# Antibody substitutions at the surface of a DUF1360 protein

The target was a DUF1360 domain-containing protein from the Bacteroidota/Chlorobiota group, possibly just one domain of it. The site combined helices and loops bearing acidic, basic and hydrophobic side chains.

Target sequence: MEDIVKYLVILIAVWRITHLISSEDGPFYLIFKIRKMFGENIFGKLMDCFYCLSIWTGLAGAILTGSGRIEIILLCLYYSGAAIIIEKITNKEFK

Starting antibody Fv: VH: QVQLVESGGGVVQPGRSLRLSCAASGFTFSDYHMHWVRQAPGKGLEWVALIGFDGSQKYYSDSVKGRFTISRDNSKNTLYLQLKSLRPDDTAVYYCVGQNLHTLVGALEHWGQGTLVTVSS VL: DIQMTQSPSSLSASIGDRVTITCRASRHIRGMFNWYQHKPGRAPKLLIYEASRLYAGVPSRFSGSGSGTDFTFTISSLQPEDFATYYCQQDGYYGSAFGGGTKVDIK

Folding the sequences together gives this model.
Amino acid sequence: MEDIVKYLVILIAVWRITHLISSEDGPFYLIFKIRKMFGENIFGKLMDCFYCLSIWTGLAGAILTGSGRIEIILLCLYYSGAAIIIEKITNKEFK
Amino acid sequence: QVQLVESGGGVVQPGRSLRLSCAASGFTFSDYHMHWVRQAPGKGLEWVALIGFDGSQKYYSDSVKGRFTISRDNSKNTLYLQLKSLRPDDTAVYYCVGQNLHTLVGALEHWGQGTLVTVSS
Amino acid sequence: DIQMTQSPSSLSASIGDRVTITCRASRHIRGMFNWYQHKPGRAPKLLIYEASRLYAGVPSRFSGSGSGTDFTFTISSLQPEDFATYYCQQDGYYGSAFGGGTKVDIK
């Protein structure tokens, strides 16, 4: 029961961080400054790609909540998939 | 004391080339994105070019793309602008400008006094 | 490239007047919006960054506001040293654009 709440908290956090990095300038324009430092290199392109970035943020979430190689892989895909769904729902209705 | 000192300006004929330099001191040059900004007589400021702090990223305004080349040497704390195929409308004061994206300000904070380039026959 | 439309191109004002300058971007800006002061024979000088933040050492009579496409710069009480040309700037990932400038003259 408490584990379900933990997964829900991490799932929403994965979406929130992915959206922040890919779609916002951030507090004090921090994300803008970081993005400008990368320019058009591979890291800058990663920051522009919500889908690509969600794999990496999802992996971070999976490491925090899972154990063992197979569980971490499945949780990574779970968090990335959930973040993509949330983004499509929220982005389509408000943009 | 933060200083940016431009040099290499002068009078040149259309179609010729010129190389501007900007010597930097009083700050960690390798932390800064560097820009060239120019002002033609009687006109406003025009952004010309930008080079990333490590030299790996270079961007130009459409008015100079293909003719100007920005570069830097972080070991010498020096920014360069190579001006080729000069036109009369390139006549301007050229400013060397520093931007530190590692700080909360992150704007065009440090400006040189400028060097005049005159393109005239 | 983003086009910056700065208004007015010039104005005349007396000491103590409130001066307002506007800039409009051709599309929504993601990136930093800044204001600069330029006096003849001197280097341009940063006044306002992030649309509204006062740069260190800049008097509090200067202020900025706005978001999206519409930005405003205000001098609350014009001083003799404020007669200059003022520029807005949009700073993006791959370059910058300046407004056309506003020359503030003594009336």

Heavy- and light-chain residues carry H: and L:, and target residues have no prefix. Numbering is sequential along each chain, not by an antibody scheme. All structures were models, and all binding effects were computed from them rather than measured. Each mutant was built on and compared with the reference, the best design up to that point.

## The acidic loop and the K36 helix

The first mutant was H:G106R + L:R30K + L:G31N + L:Y93H. H:G106 had grazed K33, and L:Y93 had rested against F32, R35 and K36. L:R30 had contacted S23 and E24 and formed a salt bridge with D25, which also hydrogen-bonded to the L:G31 backbone. Computed binding went down sharply. No reliable pose emerged, so the damage could not be located, though an arginine near K33 might have been repelled.

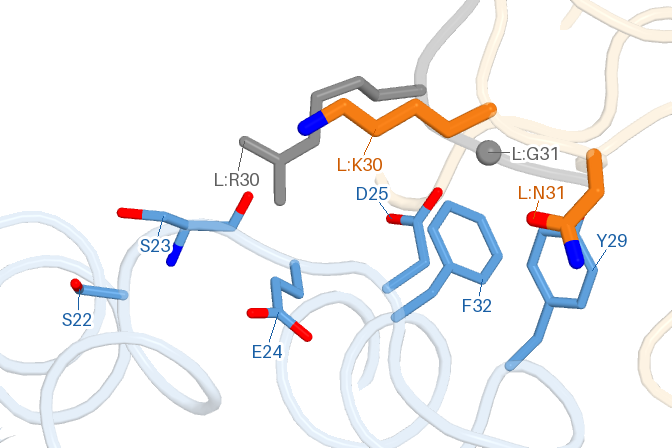
L:R30K and L:G31N overlaid on the reference pose near E24 and D25, with old side chains gray, new ones orange and target residues blue. Only one of the repeated predictions is pictured each time, with dashes for its possible hydrogen bonds; the text goes by what most predictions agree on, which may be fewer bonds.

In H:Y59L + H:L101F, the tyrosine had hydrogen-bonded to the E40 backbone, and the leucine had lain against K33, K36 and M37. The predicted effect was negative, and the placement was uncertain. A lost hydroxyl or an oversized ring could each have contributed.

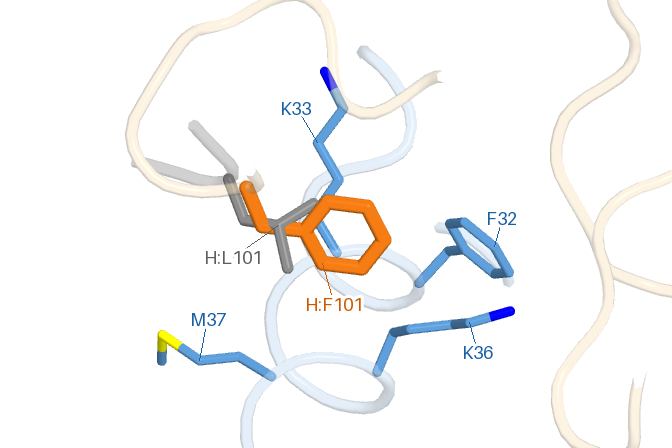
H:L101F with F32, K33, K36 and M37.

H:H35V + H:L101I changed a histidine just within reach of K36 and the same leucine. Computed binding fell steeply, with no dependable pose. Both replacements branch close to the backbone and may have fitted poorly, but neither was tested alone.

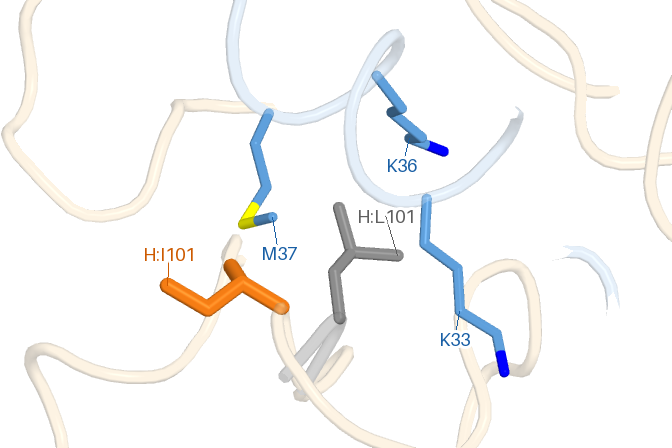
H:L101I overlaid on the reference pose beside K33, K36 and M37.

L:R30N altered only the arginine that lay along S23 and E24 and paired with D25. Its predicted effect was negative, and the model could not place the antibody with confidence. Asparagine is shorter and neutral, so the acidic loop probably favored arginine's reach and charge.

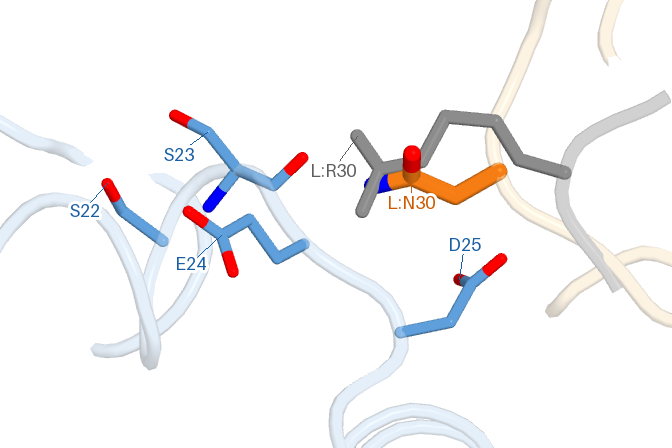
L:R30N with S22, S23, E24 and D25.

H:Y59L + L:Y93W replaced two tyrosines, one beside E40 and one against F32, R35 and K36. Computed binding stayed about level. The leucine only brushed E40, while the tryptophan met R35, K36 and D48. The L:R30 salt bridge to D25 and the H:L104 contact with F28 disappeared, so gains and losses may have cancelled.

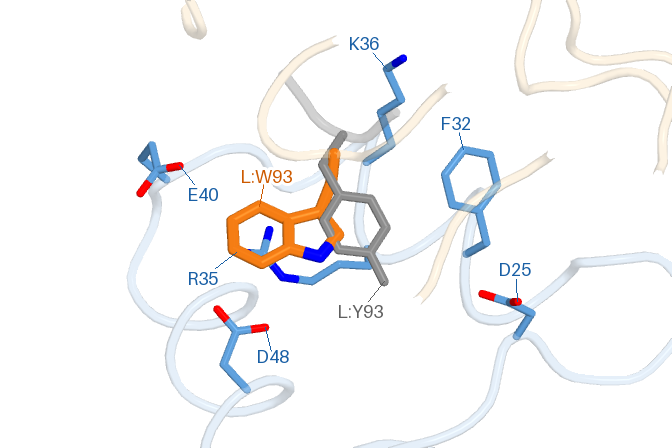
L:Y93W with F32, R35, K36 and D48.

H:Q99L replaced a CDR-H3 glutamine that hydrogen-bonded to K36. The predicted effect was strongly negative, and no trustworthy pose remained. Leucine cannot accept a hydrogen bond, so it probably left the lysine's charged tip facing a greasy surface.

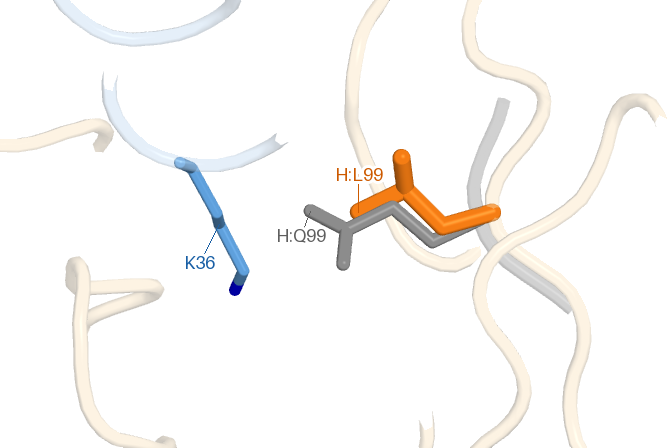
H:Q99L overlaid on the reference pose next to K36.

H:Y59F + L:R30S + L:G92K + L:Y93N involved the partners of E40, the acidic loop, K36 (through the L:G92 backbone) and the F32/R35/K36 patch, respectively. Computed binding went far down, without a credible pose. Losing the arginine had already hurt on its own, and a new lysine near K36 may have added repulsion.

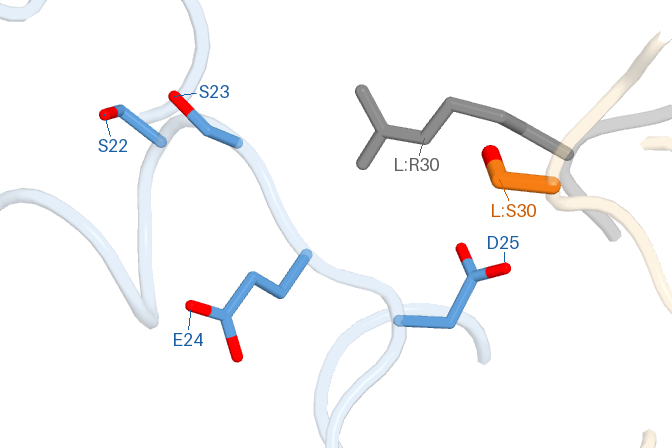
L:R30S overlaid on the reference pose beside S22, S23, E24 and D25.

## The rim around G39 and E40

L:Y94K exchanged a CDR-L3 tyrosine that hydrogen-bonded to R35 and covered G39 and E40. The predicted effect was neutral. The lysine hardly reached E40, but H:H33 and H:Q57 gained hydrogen bonds to the K36 backbone. The tyrosine therefore seemed dispensable, perhaps because its neighbors could adjust.

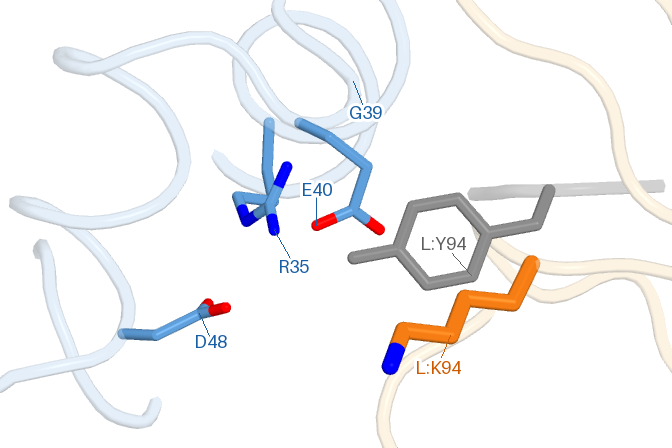
L:Y94K with R35, G39, E40 and D48.

Next came H:Q57D + H:V105P + L:R53K + L:Y94K. H:Q57 had bonded to the F38 and G39 backbone, H:V105 had skimmed K33, L:R53 had leaned on F28, and L:Y94 had spanned R35, G39 and E40. Computed binding was essentially unchanged. The aspartate bonded to the E40 backbone, the proline contacted K33 and K36, and L:K53 had no lasting partner. L:K94 formed salt bridges with E40 and D48 but sat near R35. That like charge, and the loss of H:L101 contacts with K33 and K36, may have offset the gains.

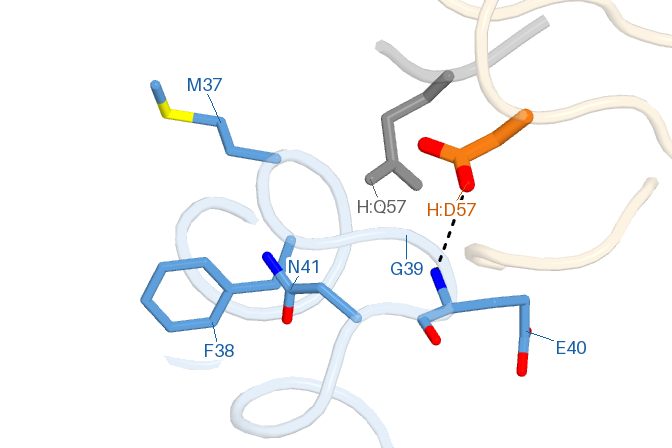
H:Q57D with M37, F38, G39, E40 and N41.

## The light chain from F28 to K36

L:E50G removed a CDR-L2 glutamate that lay against Y29 and formed a salt bridge with K33. Computed binding went up, and this mutant became the reference. The glycine made only faint contact with Y29, so the contacts did not explain the gain. Possibly the glutamate had been crowded, or had cost more to strip of water than its salt bridge repaid.

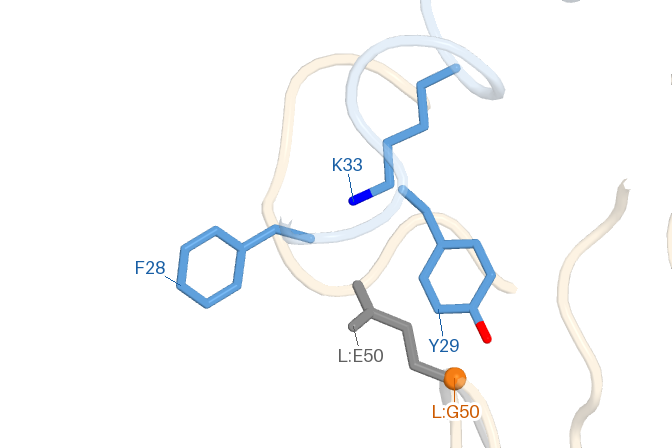
L:E50G with F28, Y29 and K33.

L:Y93D put an acid in place of the ring lying on F32, R35 and K36. The predicted effect was strongly negative. The aspartate kept only R35 and came close to the like-charged D48, while H:Q99 lost its bond to K36. Although the patch was partly basic, it apparently preferred a broad ring over the long lysine and arginine side chains to an opposite charge.

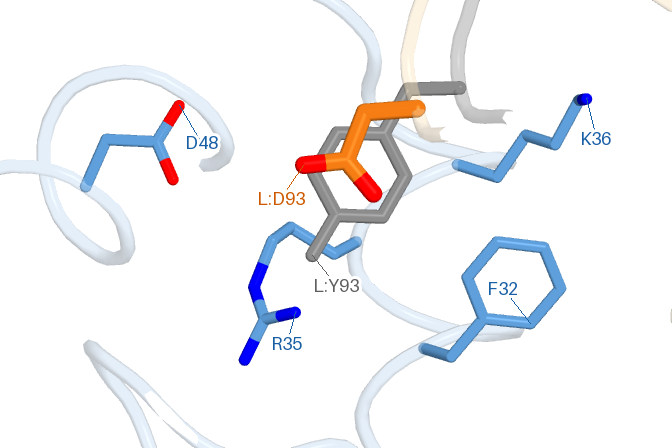
L:Y93D with F32, R35, K36 and D48.

In L:R53K + L:D91P, the arginine had touched F28 and the aspartate had formed a salt bridge with K36. Computed binding dropped heavily, and the pose was unresolved. L:R53K had appeared earlier in a neutral mutant, making proline the likelier cause: it removed the countercharge to K36 and could have distorted CDR-L3.

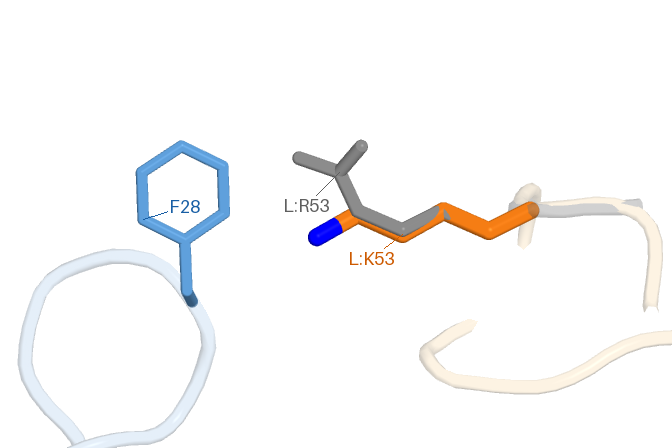
L:R53K overlaid on the reference pose beside F28.

## Around K36 and M37

H:H33F + L:G92A changed a histidine resting on K36 and M37 and a glycine whose backbone bonded to K36. The predicted effect was positive, and both substitutions were carried forward. Each position kept its contacts, while L:R30 gained contacts with I21 and S22 and L:Y93 lost F32. Phenylalanine may have suited the methionine better, and alanine may have steadied the loop, but their shares could not be separated.

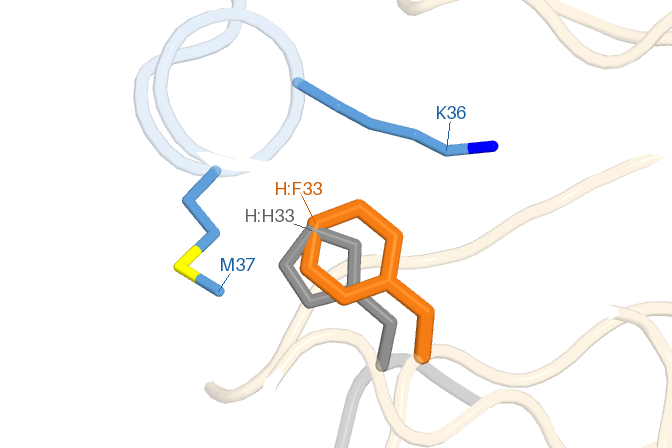
H:H33F with K36 and M37.

H:Y59A + H:T103S + L:A51T + L:Y93W followed. H:Y59 had bonded to E40, the H:T103 backbone had bonded to K33, L:A51 had grazed Y29, and L:Y93 had contacted R35 and K36. Computed binding rose, giving a new reference with all four. The alanine left the interface, the serine kept the backbone bond, and the threonine still only grazed Y29. The tryptophan spread across R35, K36, G39 and E40. Trimming H:59 may have made room for it, since the earlier pairing with leucine there was neutral, but no single substitution could be credited.

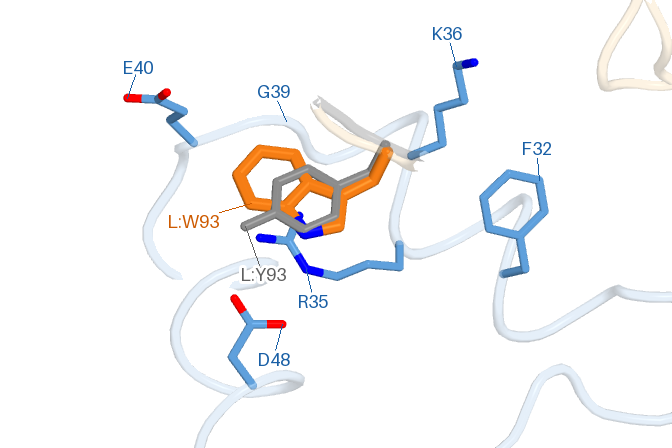
L:Y93W with R35, K36, G39 and E40.

H:F33N swapped the ring against K36 and M37 for a small amide. Computed binding went down. The asparagine lost M37 and scarcely met K36, and H:Q57 lost its bond to the K36 backbone. With histidine and phenylalanine both covering these residues, a ring of about their size seemed useful.

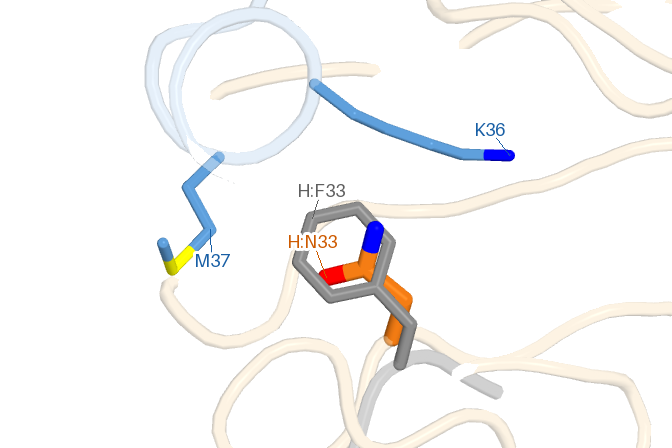
H:F33N with K36 and M37.

In H:L50Q + L:G50V, the leucine had been at the edge of K36, and the glycine backbone by now hydrogen-bonded to Y29. The predicted effect was large and negative. The glutamine remained marginal, the valine pressed against Y29 without that bond, and H:L104 lost its backbone bond to K33. Crowding at L:50 would fit the earlier preference for glycine over glutamate, though H:L50Q could also have been responsible.

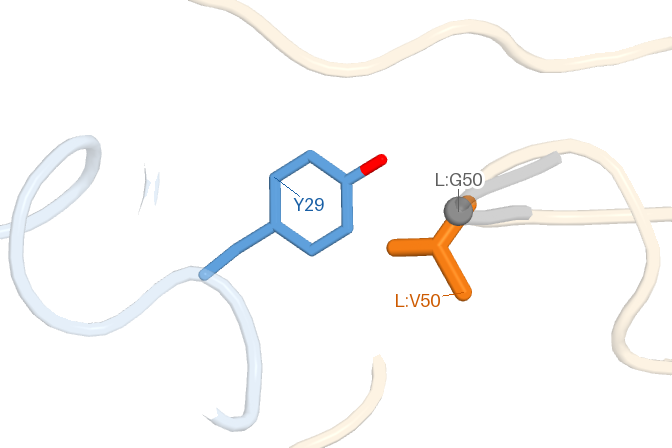
L:G50V with Y29.

H:H35Y + H:L50W + H:L101F + H:G106H enlarged four residues. H:H35 and H:L50 had just reached K36, H:L101 had contacted K36 and M37, and H:G106 had grazed K33. Computed binding went down by a wide margin. The tyrosine bonded to K36, the tryptophan lay against it, and the phenylalanine and histidine both reached K33. However, H:F33 and H:F53 lost M37, suggesting that the added bulk pushed the helix out of its seat.

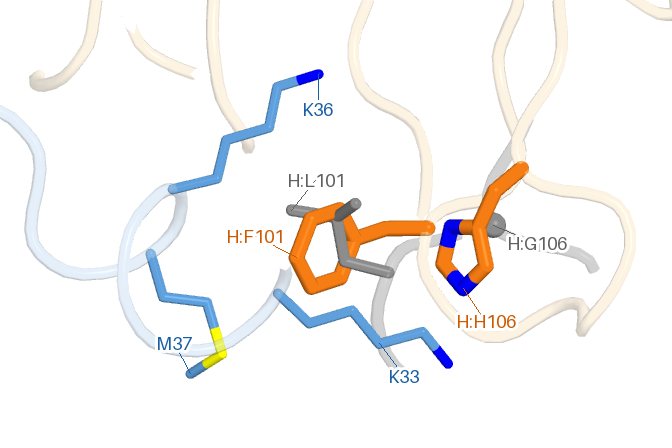
H:L101F and H:G106H with K33, K36 and M37.

H:F33W + H:L101V + L:R30N + L:A92T changed two residues against K36 and M37, the arginine bonded to the I21, S22 and E24 backbone, and the alanine whose backbone bonded to K36. The predicted effect was strongly negative, with no reliable pose. L:R30N had been unfavorable alone, and the size changes around K36 may have compounded it.

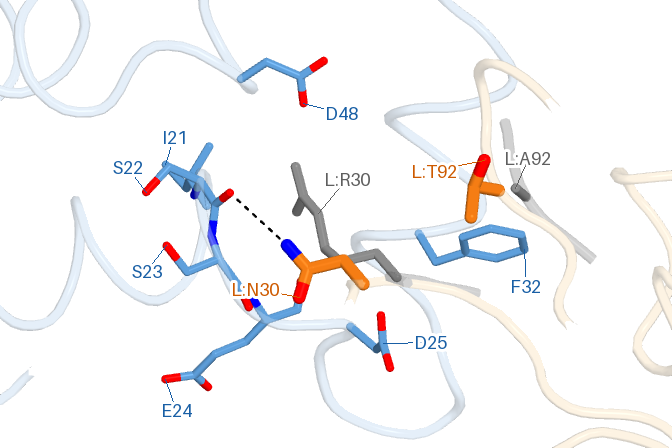
L:R30N and L:A92T with I21, S22, S23, E24, D25 and F32.

## The whole interface

The best design carried H:H33F + H:Y59A + H:T103S + L:E50G + L:A51T + L:G92A + L:Y93W. Its computed binding was far above that of the start, and its interface was modelled with confidence.

Final sequence: VH: QVQLVESGGGVVQPGRSLRLSCAASGFTFSDYFMHWVRQAPGKGLEWVALIGFDGSQKAYSDSVKGRFTISRDNSKNTLYLQLKSLRPDDTAVYYCVGQNLHSLVGALEHWGQGTLVTVSS VL: DIQMTQSPSSLSASIGDRVTITCRASRHIRGMFNWYQHKPGRAPKLLIYGTSRLYAGVPSRFSGSGSGTDFTFTISSLQPEDFATYYCQQDAWYGSAFGGGTKVDIK

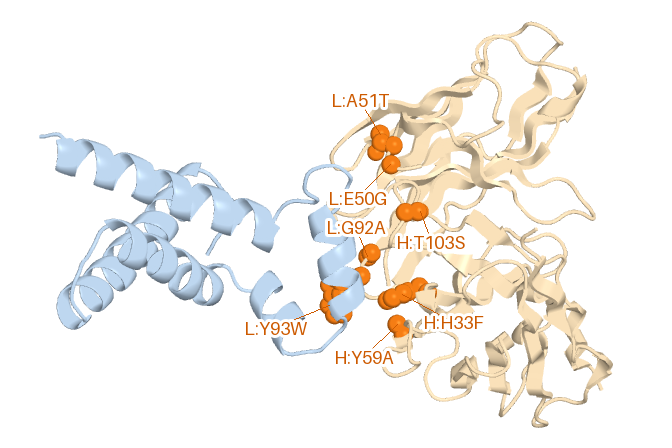
The final complex, with the target pale blue, the antibody pale orange and side chains that differ from the start as orange spheres.

## What the target wants

The predictions favored an interface centered on K36, with a hydrogen-bond acceptor at H:Q99, an acid at L:D91 and a backbone bond from L:A92. Neighboring M37 was covered by H:F33, H:F53, H:L101 and H:H102, with a medium-sized ring preferred at H:33. Every mutant that replaced H:L101 lost computed binding, although that position was never changed alone.

Elsewhere, the models favored arginine at L:30 along I21 to E24, a large aromatic at L:93 over R35 and K36, and glycine at L:50 beside Y29. K33 was held by the backbone of H:S103 and H:L104 and did not need the L:E50 salt bridge. H:59 and L:94, on the rim, were more forgiving.

The predictions argued against removing the polar partners of K36, shortening L:R30, placing an acid at L:93 near D48, and piling bulk around K36 at the expense of the contacts with M37.